# Fitting a helical minibinder to a Chryseobacterium aminotransferase

This site poses the problem of covering oily side chains while accommodating the charged groups and polar backbone beside them. The target is an aminotransferase class I/II-fold pyridoxal phosphate-dependent enzyme from Chryseobacterium, possibly a single domain of it, and the binder has 74 residues. All structures and outcomes here are computed predictions, untested by experiment.

Target sequence: MGNGSDELIDLIIKVFCEPKNDSILMMNPSFAMYGFYASVNGNDVLLLDLDENFEIDKEEFLKITNEKQPKVFFLCSPNNPTGNSVEDIEFYIQNFDGIVVVDEAYIEFSEKESCIDLLEKYSNLIVLQTFSKAWGMAGARVGTAYSSKKSPGSLTVLKPLTM

Starting binder: MSEFEKKIDEFYKELEKIKDMNKKEIREATLNVINEYEKAIYESEDDEEAKYLLKVFEFLLEKFKKKMERLRKR

Co-folded model of the target and the binder:
């Protein structure tokens, strides 16, 4: 089970990107599933080649964003596979005319604070951290029951979830 | 009213709105639901409440995805 938020990545692409017409932006190298799900949805994958320090060239980011108008920018921070956190992350949020997804699946290895508090500042930001953990638990139950060591507690369910 | 109970109430309100939403509204609702539920799940002190919130979240997101697919087929 790779990144525990794979289903959310797929959904974000499907909701925010029109097949054939829209594109995503991601770092190169980065988590391959962003490009995979985009390709499955019929979306072009635009790449920002990281430099020798595994950092983004801000001028290239601005150029590709202005010229191609991608709808979703995935920022894996800390980045799989390079291991470093994205510097100046608010710059990208502020200068991207679309949805910025900060994937914090590896945040426990970061020297930087989570971007979760930035959700109060930016309406175009998604942070994948808590969902990554919770998706992992849900994904483990595909074809099996949930496994939990914690006492269930008293969960008040007002209405059943039915389709 | 707890944050958990507020999210459940908001879920039923959001569900009622989906059938009449256009693409822009679905995108806005999807973003809002992701942000609100991420916070609620993160702040949950009870694993069973967090699991239930995740199920509600998944149900809403699937409804948004299906609505978007239907709108695209027209």
């Amino acid at each position: 089970m790779g990144n525990g938020s794979d289903e959310l990545i797929d959904l974000i692409i499907k909701v925010f990107c029109e097949p054939k017409n829209d594109s995503i932006l991601m770092m190169n190298p980065s988590f391959a599933m962003y490009g995979f799900y985009a390709s499955v949805n019929g979306n072009d994958v635009l790449l920002l080649d990281l430099d020798e320090n595994f950092e983004i060239d801000k001028e290239e980011f601005l150029k590709i964003t202005n010229e191609k108008q991608p709808k979703v920018f995935f920022l894996c921070s800390p980045n799989n596979p390079t291991g470093n956190s994205v510097e100046d992350i608010e710059f990208y949020i502020q200068n991207f005319d679309g949805i910025v997804v900060v994937d914090e699946a590896y945040i426990e290895f970061s020297e930087k604070e989570s971007c979760i508090d930035l959700l109060e500042k930016y309406s175009n930001l998604i942070v994948l951290q808590t969902f990554s953990k919770a998706w992992g638990m849900a994904g483990a139950r595909v074809g099996t029951a949930y496994s939990s060591k914690k006492s269930p507690g008293s969960l008040t369910v007002l209405k059943p979830l039915t389709m | 009213m707890s944050e958990f109970e507020k999210k459940i109430d908001e879920f039923y309100k959001e569900l009622e709105k989906i059938k009449d939403m256009n693409k822009k509204e679905i995108r806005e609702a999807t973003l809002n639901v992701i942000n609100e539920y991420e916070k609620a799940i993160y702040e949950s002190e009870d694993d069973e409440e967090a699991k239930y919130l995740l199920k509600v979240f998944e149900f809403l997101l699937e409804k948004f995805k299906k609505k978007m697919e239907r709108l695209r087929k027209r």

Each round makes substitutions in the incumbent, the best binder so far.

## Round 1

What follows from E45→D, K55→R and K65→R?

The modelled interface holds level, and the starting design stays. All keep their charge. Loop residue 45 remains unengaged, while in helix 3, position 55 trades a faint contact with target L161 for others with V142 and Y146. K65 lay against target L11 and K14; arginine only grazes L11 and V15.

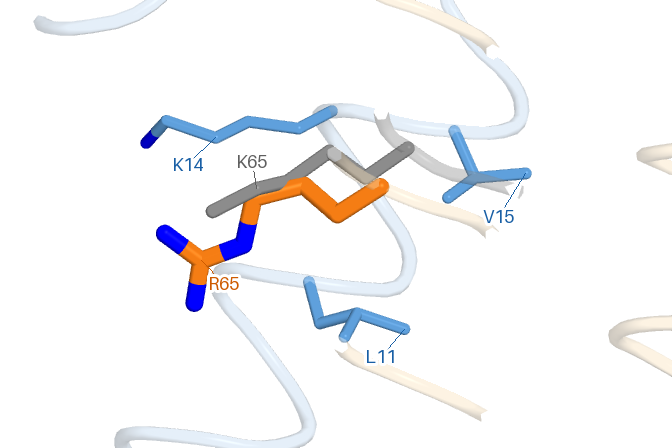
K65→R near target L11, K14 and V15, with the old side chain gray, the new orange and the target's residues blue. Throughout, dashed lines are the polar contacts of just the one model drawn; the discussion ignores those that don't recur across predictions.

## Round 2

How do F11→W, Y12→K and K66→F fare?

They make no appreciable difference and are dropped. The binder shifts, and position 11 in helix 1 loses target L161, suggesting that this contact is dispensable. Positions 12 and 66 have no lasting partner before or after.

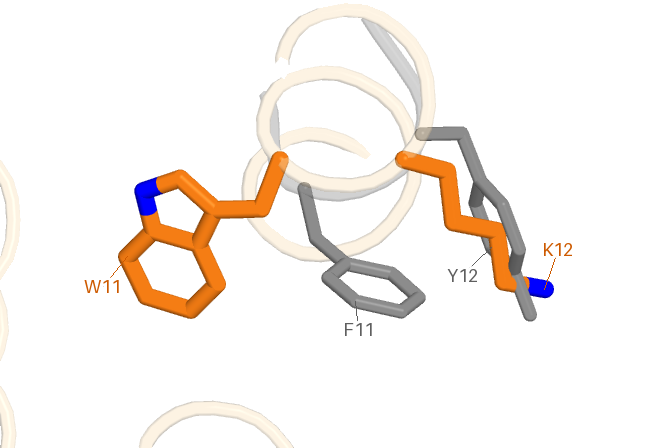
Y12→K and F11→W, with the old binder overlaid on the new pose and no target residue in range.

## Round 3

What about I26→V, Y42→N, E48→R and F57→L?

The modelled interface is comparable, so the incumbent stands. In helix 2, position 26 still brushes target V15, and N42 skims T130 and K133 where tyrosine rested on T130. In helix 3, R48 grazes target A145, and position 57 exchanges target L8 and W135 for F131, another nonpolar partner.

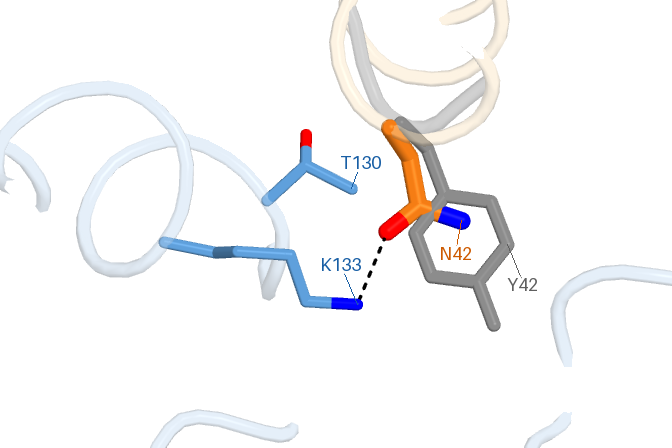
Y42→N near target T130 and K133, with the old binder overlaid on the new pose.

## Round 4

What comes of E38→M, Y42→N, L54→F and E58→I?

The modelled interface improves, and this becomes the incumbent. In helix 2, E38 only skimmed target residues 127–131, whereas methionine settles against L128 and F131, plausibly sparing the cost of burying a charge. Position 42 trades target T130 for a hydrogen bond to Q129.

In helix 3, position 54 moves from target A134 and W135 to F131, R141 and V142, while position 58 leaves target W135 and brushes E7. The binder shifts, bringing its N35 against target L119. No single substitution can claim the gain.

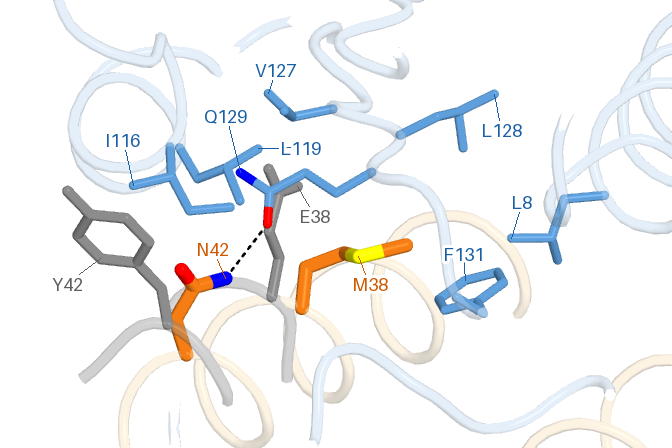
E38→M and Y42→N beside target L128, Q129 and F131.

## Round 5

Where do R27→E and L31→I lead?

The modelled interface improves, and both are carried forward. On helix 2, branched I31 meets target F16 and I99 as well as leucine's partner I126. Position 27 keeps target F16 but surrenders a hydrogen bond to the V15 backbone and a salt bridge to E18. As the binder moves, its K23 and R72 also lose their bridges to target E18. Nonpolar packing may outweigh these losses.

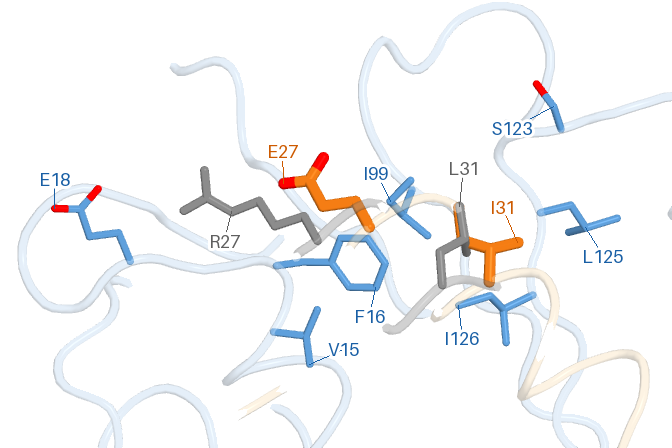
L31→I and R27→E near target F16, E18, I99 and I126.

## Round 6

What do N35→S, Y52→R, F54→L and V56→I do?

The modelled interface deteriorates, and they are discarded. Binder N35 hydrogen-bonded to the target strand backbone at L125 and V127, which serine seems too short to reach. Position 52 loses target L161 and a backbone hydrogen bond to K159. Position 54 swaps target F131 for A134, and position 56 remains unengaged.

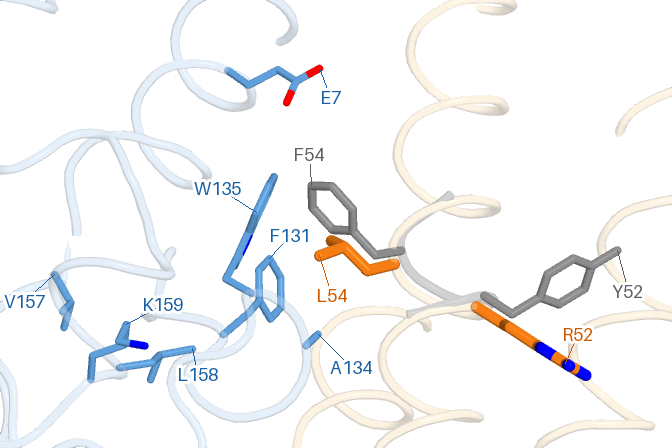
F54→L and Y52→R near target F131, A134, W135 and K159.

## Round 7

And Y12→V, Y52→F, F54→L and L61→E?

The modelled interface deteriorates sharply; none is kept. The binder shifts, leaving positions 12, 52 and 54 without stable partners. In helix 3, E61 still lies against target L11, probably an unfavorable setting for a carboxylate. A new salt bridge from binder K65 to target D10 does not rescue the design.

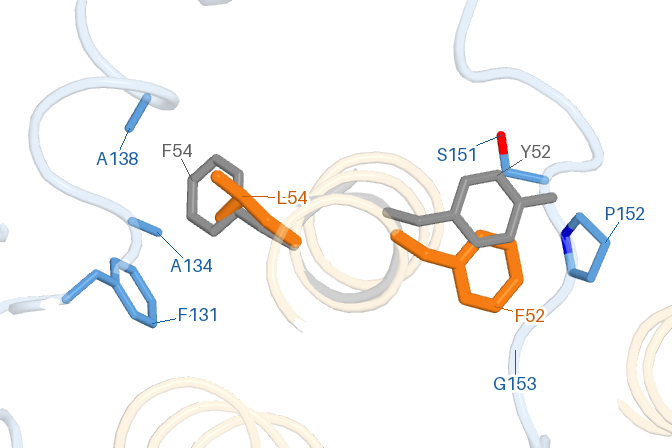
F54→L and Y52→F near target F131 and A134, with the old binder overlaid on the new pose.

## Round 8

What happens with E28→R, D47→E and K65→A?

A new incumbent emerges as the modelled interface improves. In helix 2, where E28 had no partner, arginine reaches target S123 and hydrogen-bonds to its backbone. That bond may explain the gain, though it is not tested alone. Position 47 stays unengaged, and the small A65 retains only glancing contact with target L11 and K14, also brushing V15.

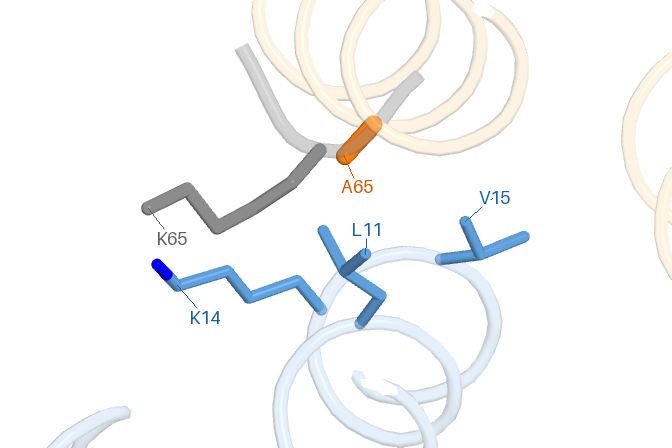
K65→A beside target L11, K14 and V15.

## Round 9

How does the design take F11→W, K51→I, Y52→F and F54→L?

Its modelled interface deteriorates, so the incumbent remains. Binder W11 and F52 find target L158, position 51 leaves target W135 for M137, and position 54 trades target G4 for A134. The shift separates binder I58 from target L11 and puts binder E62 near target E7, where like charges may repel.

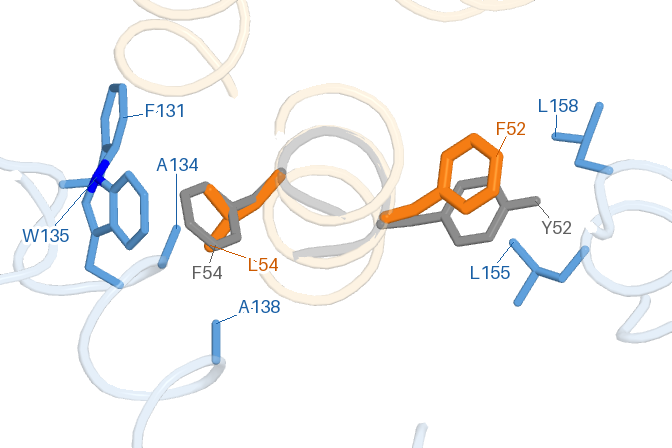
F54→L and Y52→F near target F131, W135 and L158, with the old binder overlaid on the new pose.

## Round 10

What results from F11→W with L61→F?

The modelled interface deteriorates greatly, and both are rejected. W11 loses the faint contact with target L161. F61 reaches target L8, I12 and V15 besides L11, but binder K51 and I58 lose their partners. The bulky ring may force the accompanying shift; F11→W was tolerated earlier, though in another background.

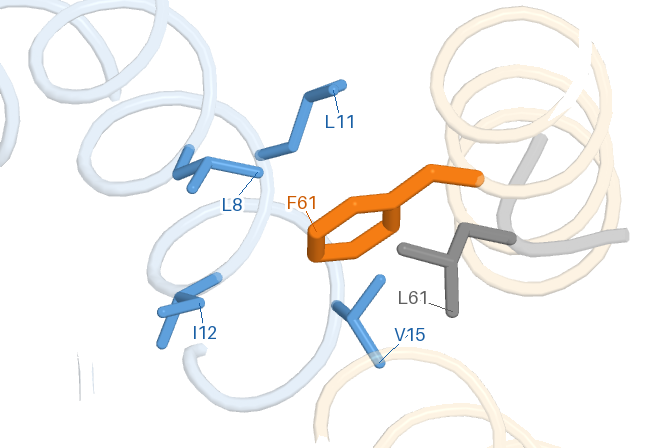
L61→F among target L8, L11, I12 and V15.

## Round 11

How do F11→L, I41→M and F54→L turn out?

They are set aside because the modelled interface deteriorates. In helix 2, position 41 keeps target F131 but loses W135. L11 of the binder is unengaged, and L54 loses phenylalanine's hold on target G4, F131 and W135, suggesting poorer coverage of this aromatic patch.

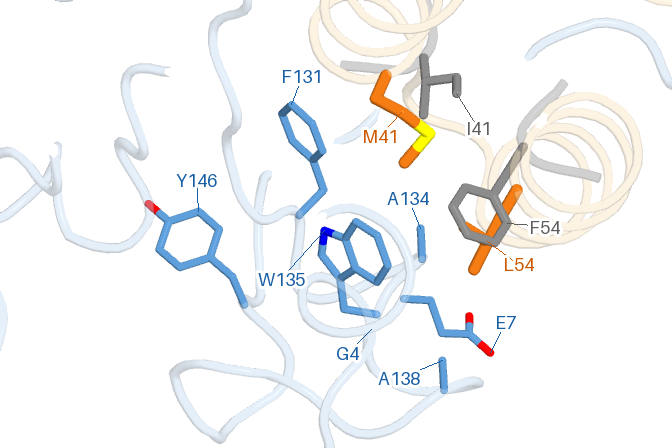
F54→L and I41→M near target G4, F131 and W135.

## Round 12

What is the effect of E47→I and R72→E?

The modelled interface deteriorates, and neither stays. Early in helix 3, I47 gains target W135. At the far end, position 72 loses its hydrogen bonds to the backbone of target K14 and V15. Glutamate cannot donate these, and it probably repels target E18.

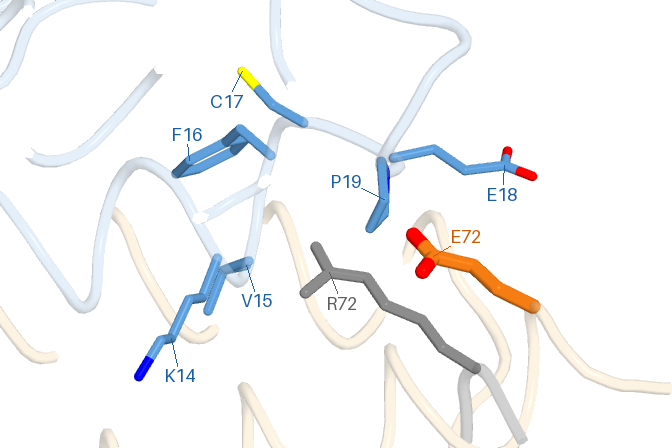
R72→E near target K14, V15 and E18.

## Round 13

What about M38→V and L61→S?

A large deterioration of the modelled interface rules them out. V38 keeps target Q129 but gives up methionine's L8, L128 and F131. Small, polar S61 still meets target L11, while binder K51, F54 and I58 lose contacts as the pose changes. Both shorter side chains may leave hydrophobic space unfilled.

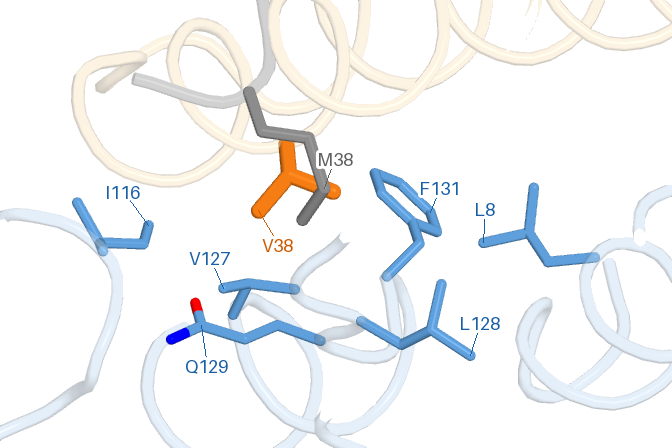
M38→V near target L8, L128, Q129 and F131.

## Round 14

Where do F57→L and F59→K leave the design?

The modelled interface is essentially level, and the incumbent stays. In helix 3, leucine preserves position 57's contact with target L8. K59 abandons target P160 and L161, suggesting that this loop contributes little.

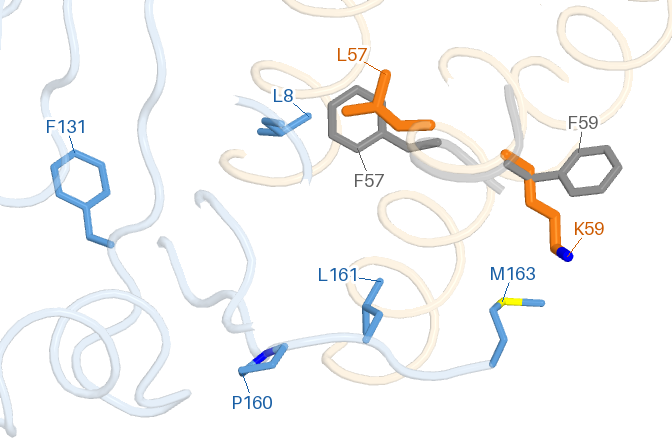
F59→K and F57→L near target L8, P160 and L161.

## Round 15

What do K73→A and R74→Q bring?

The modelled interface neither improves nor deteriorates, and they are not adopted. These C-terminal positions have no stable target partner in either form. Binder F59 loses target P160 without evident cost.

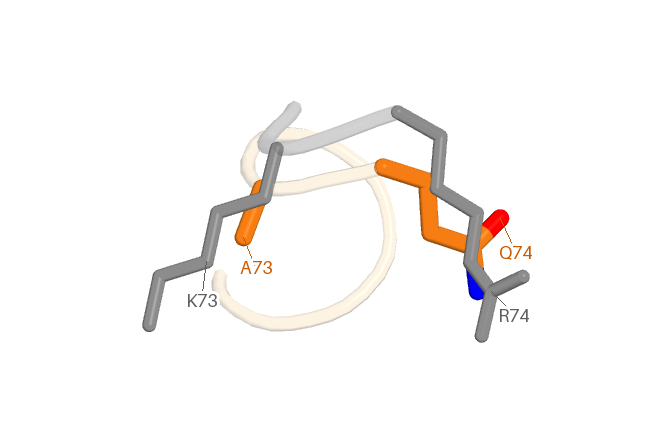
K73→A and R74→Q, with no target residue in range.

## Round 16

How do S44→V and K51→E fare?

The result is a tie, which leaves the incumbent in place. Loop position 44 remains unengaged. Position 51 exchanges target W135 for a salt bridge to R141, but binder M38 slips off target F131, so gains and losses may cancel.

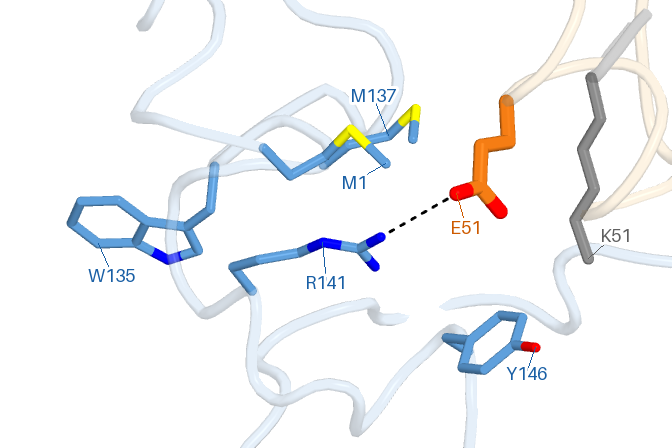
K51→E near target W135 and R141.

## Round 17

What follows from K7→M, Y37→F and S44→V?

The modelled interface holds steady, and none is retained. M7 in helix 1 stays unengaged, while F37 in helix 2, lacking tyrosine's hydroxyl, gains target F131. V44 brushes target W135 as binder K51 leaves it. The contacts do not clearly explain why the added packing brings no benefit.

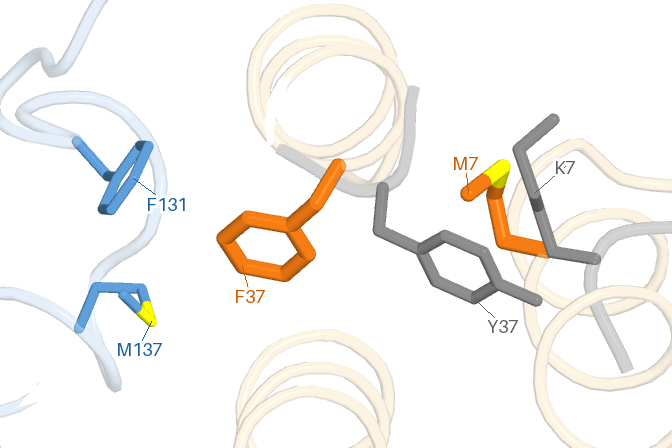
Y37→F and K7→M, with target F131 and M137.

## Round 18

What comes of R28→G, I34→L and I41→M?

The modelled interface deteriorates, and the incumbent stands. L34 keeps target I12 and I126, but G28 loses the bond to target S123, and M41 leaves target F131 and W135. Binder N35 also loses its bond to target V127. Glycine may additionally loosen helix 2, which carries all these positions.

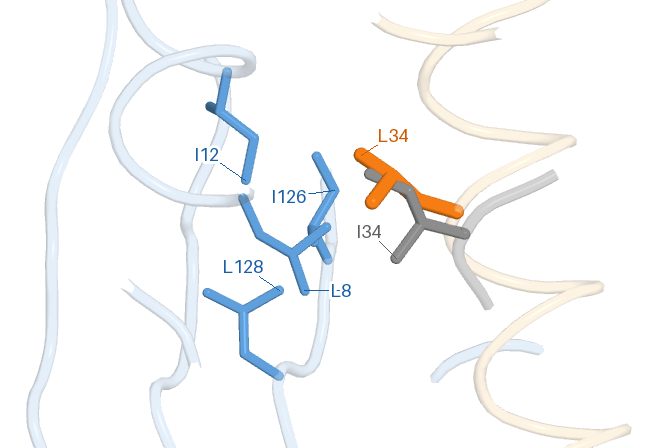
I34→L among target L8, I12, I126 and L128.

## What the target wants

The best design comes from round 8, and its confidently predicted interface is far better than the starting one. It carries R27→E, E28→R, L31→I, E38→M, Y42→N, D47→E, L54→F, E58→I and K65→A.

Final binder: MSEFEKKIDEFYKELEKIKDMNKKEIERATINVINEYMKAINESEDEEEAKYLFKVFIFLLEKFAKKMERLRKR

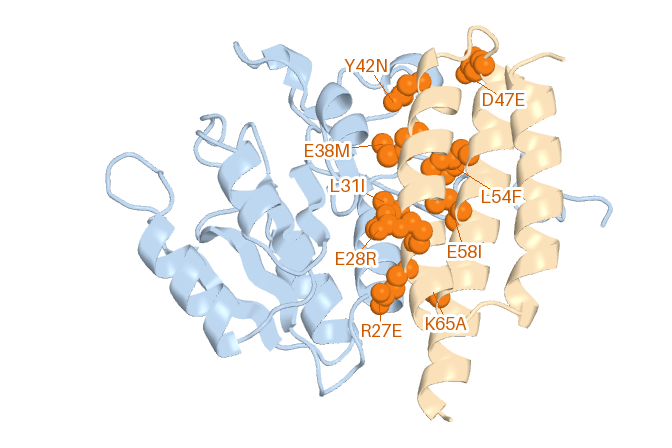
The final complex, with the target pale blue, the binder pale orange and side chains that differ from the start as orange spheres.

The predictions favor a nonpolar face across helices 2 and 3. Branched I31 and I34 cover target I126 and its surroundings, long M38 reaches target L8, L128 and F131, and I41 with aromatic F54 covers target F131 and W135. Medium-sized L61 suits target L11. Around this face, they favor hydrogen bonds to the target's backbone: binder R28 to S123, N35 to L125 and V127, and R72 to K14 and V15.

They disfavor charged, small polar or bulky aromatic residues at binder position 61, smaller side chains at 35, 38 and 54, methionine at 41, glycine at 28 and an acid at 72. Salt bridges to target E18 appear dispensable. Because substitutions always came in groups, each preference remains an inference.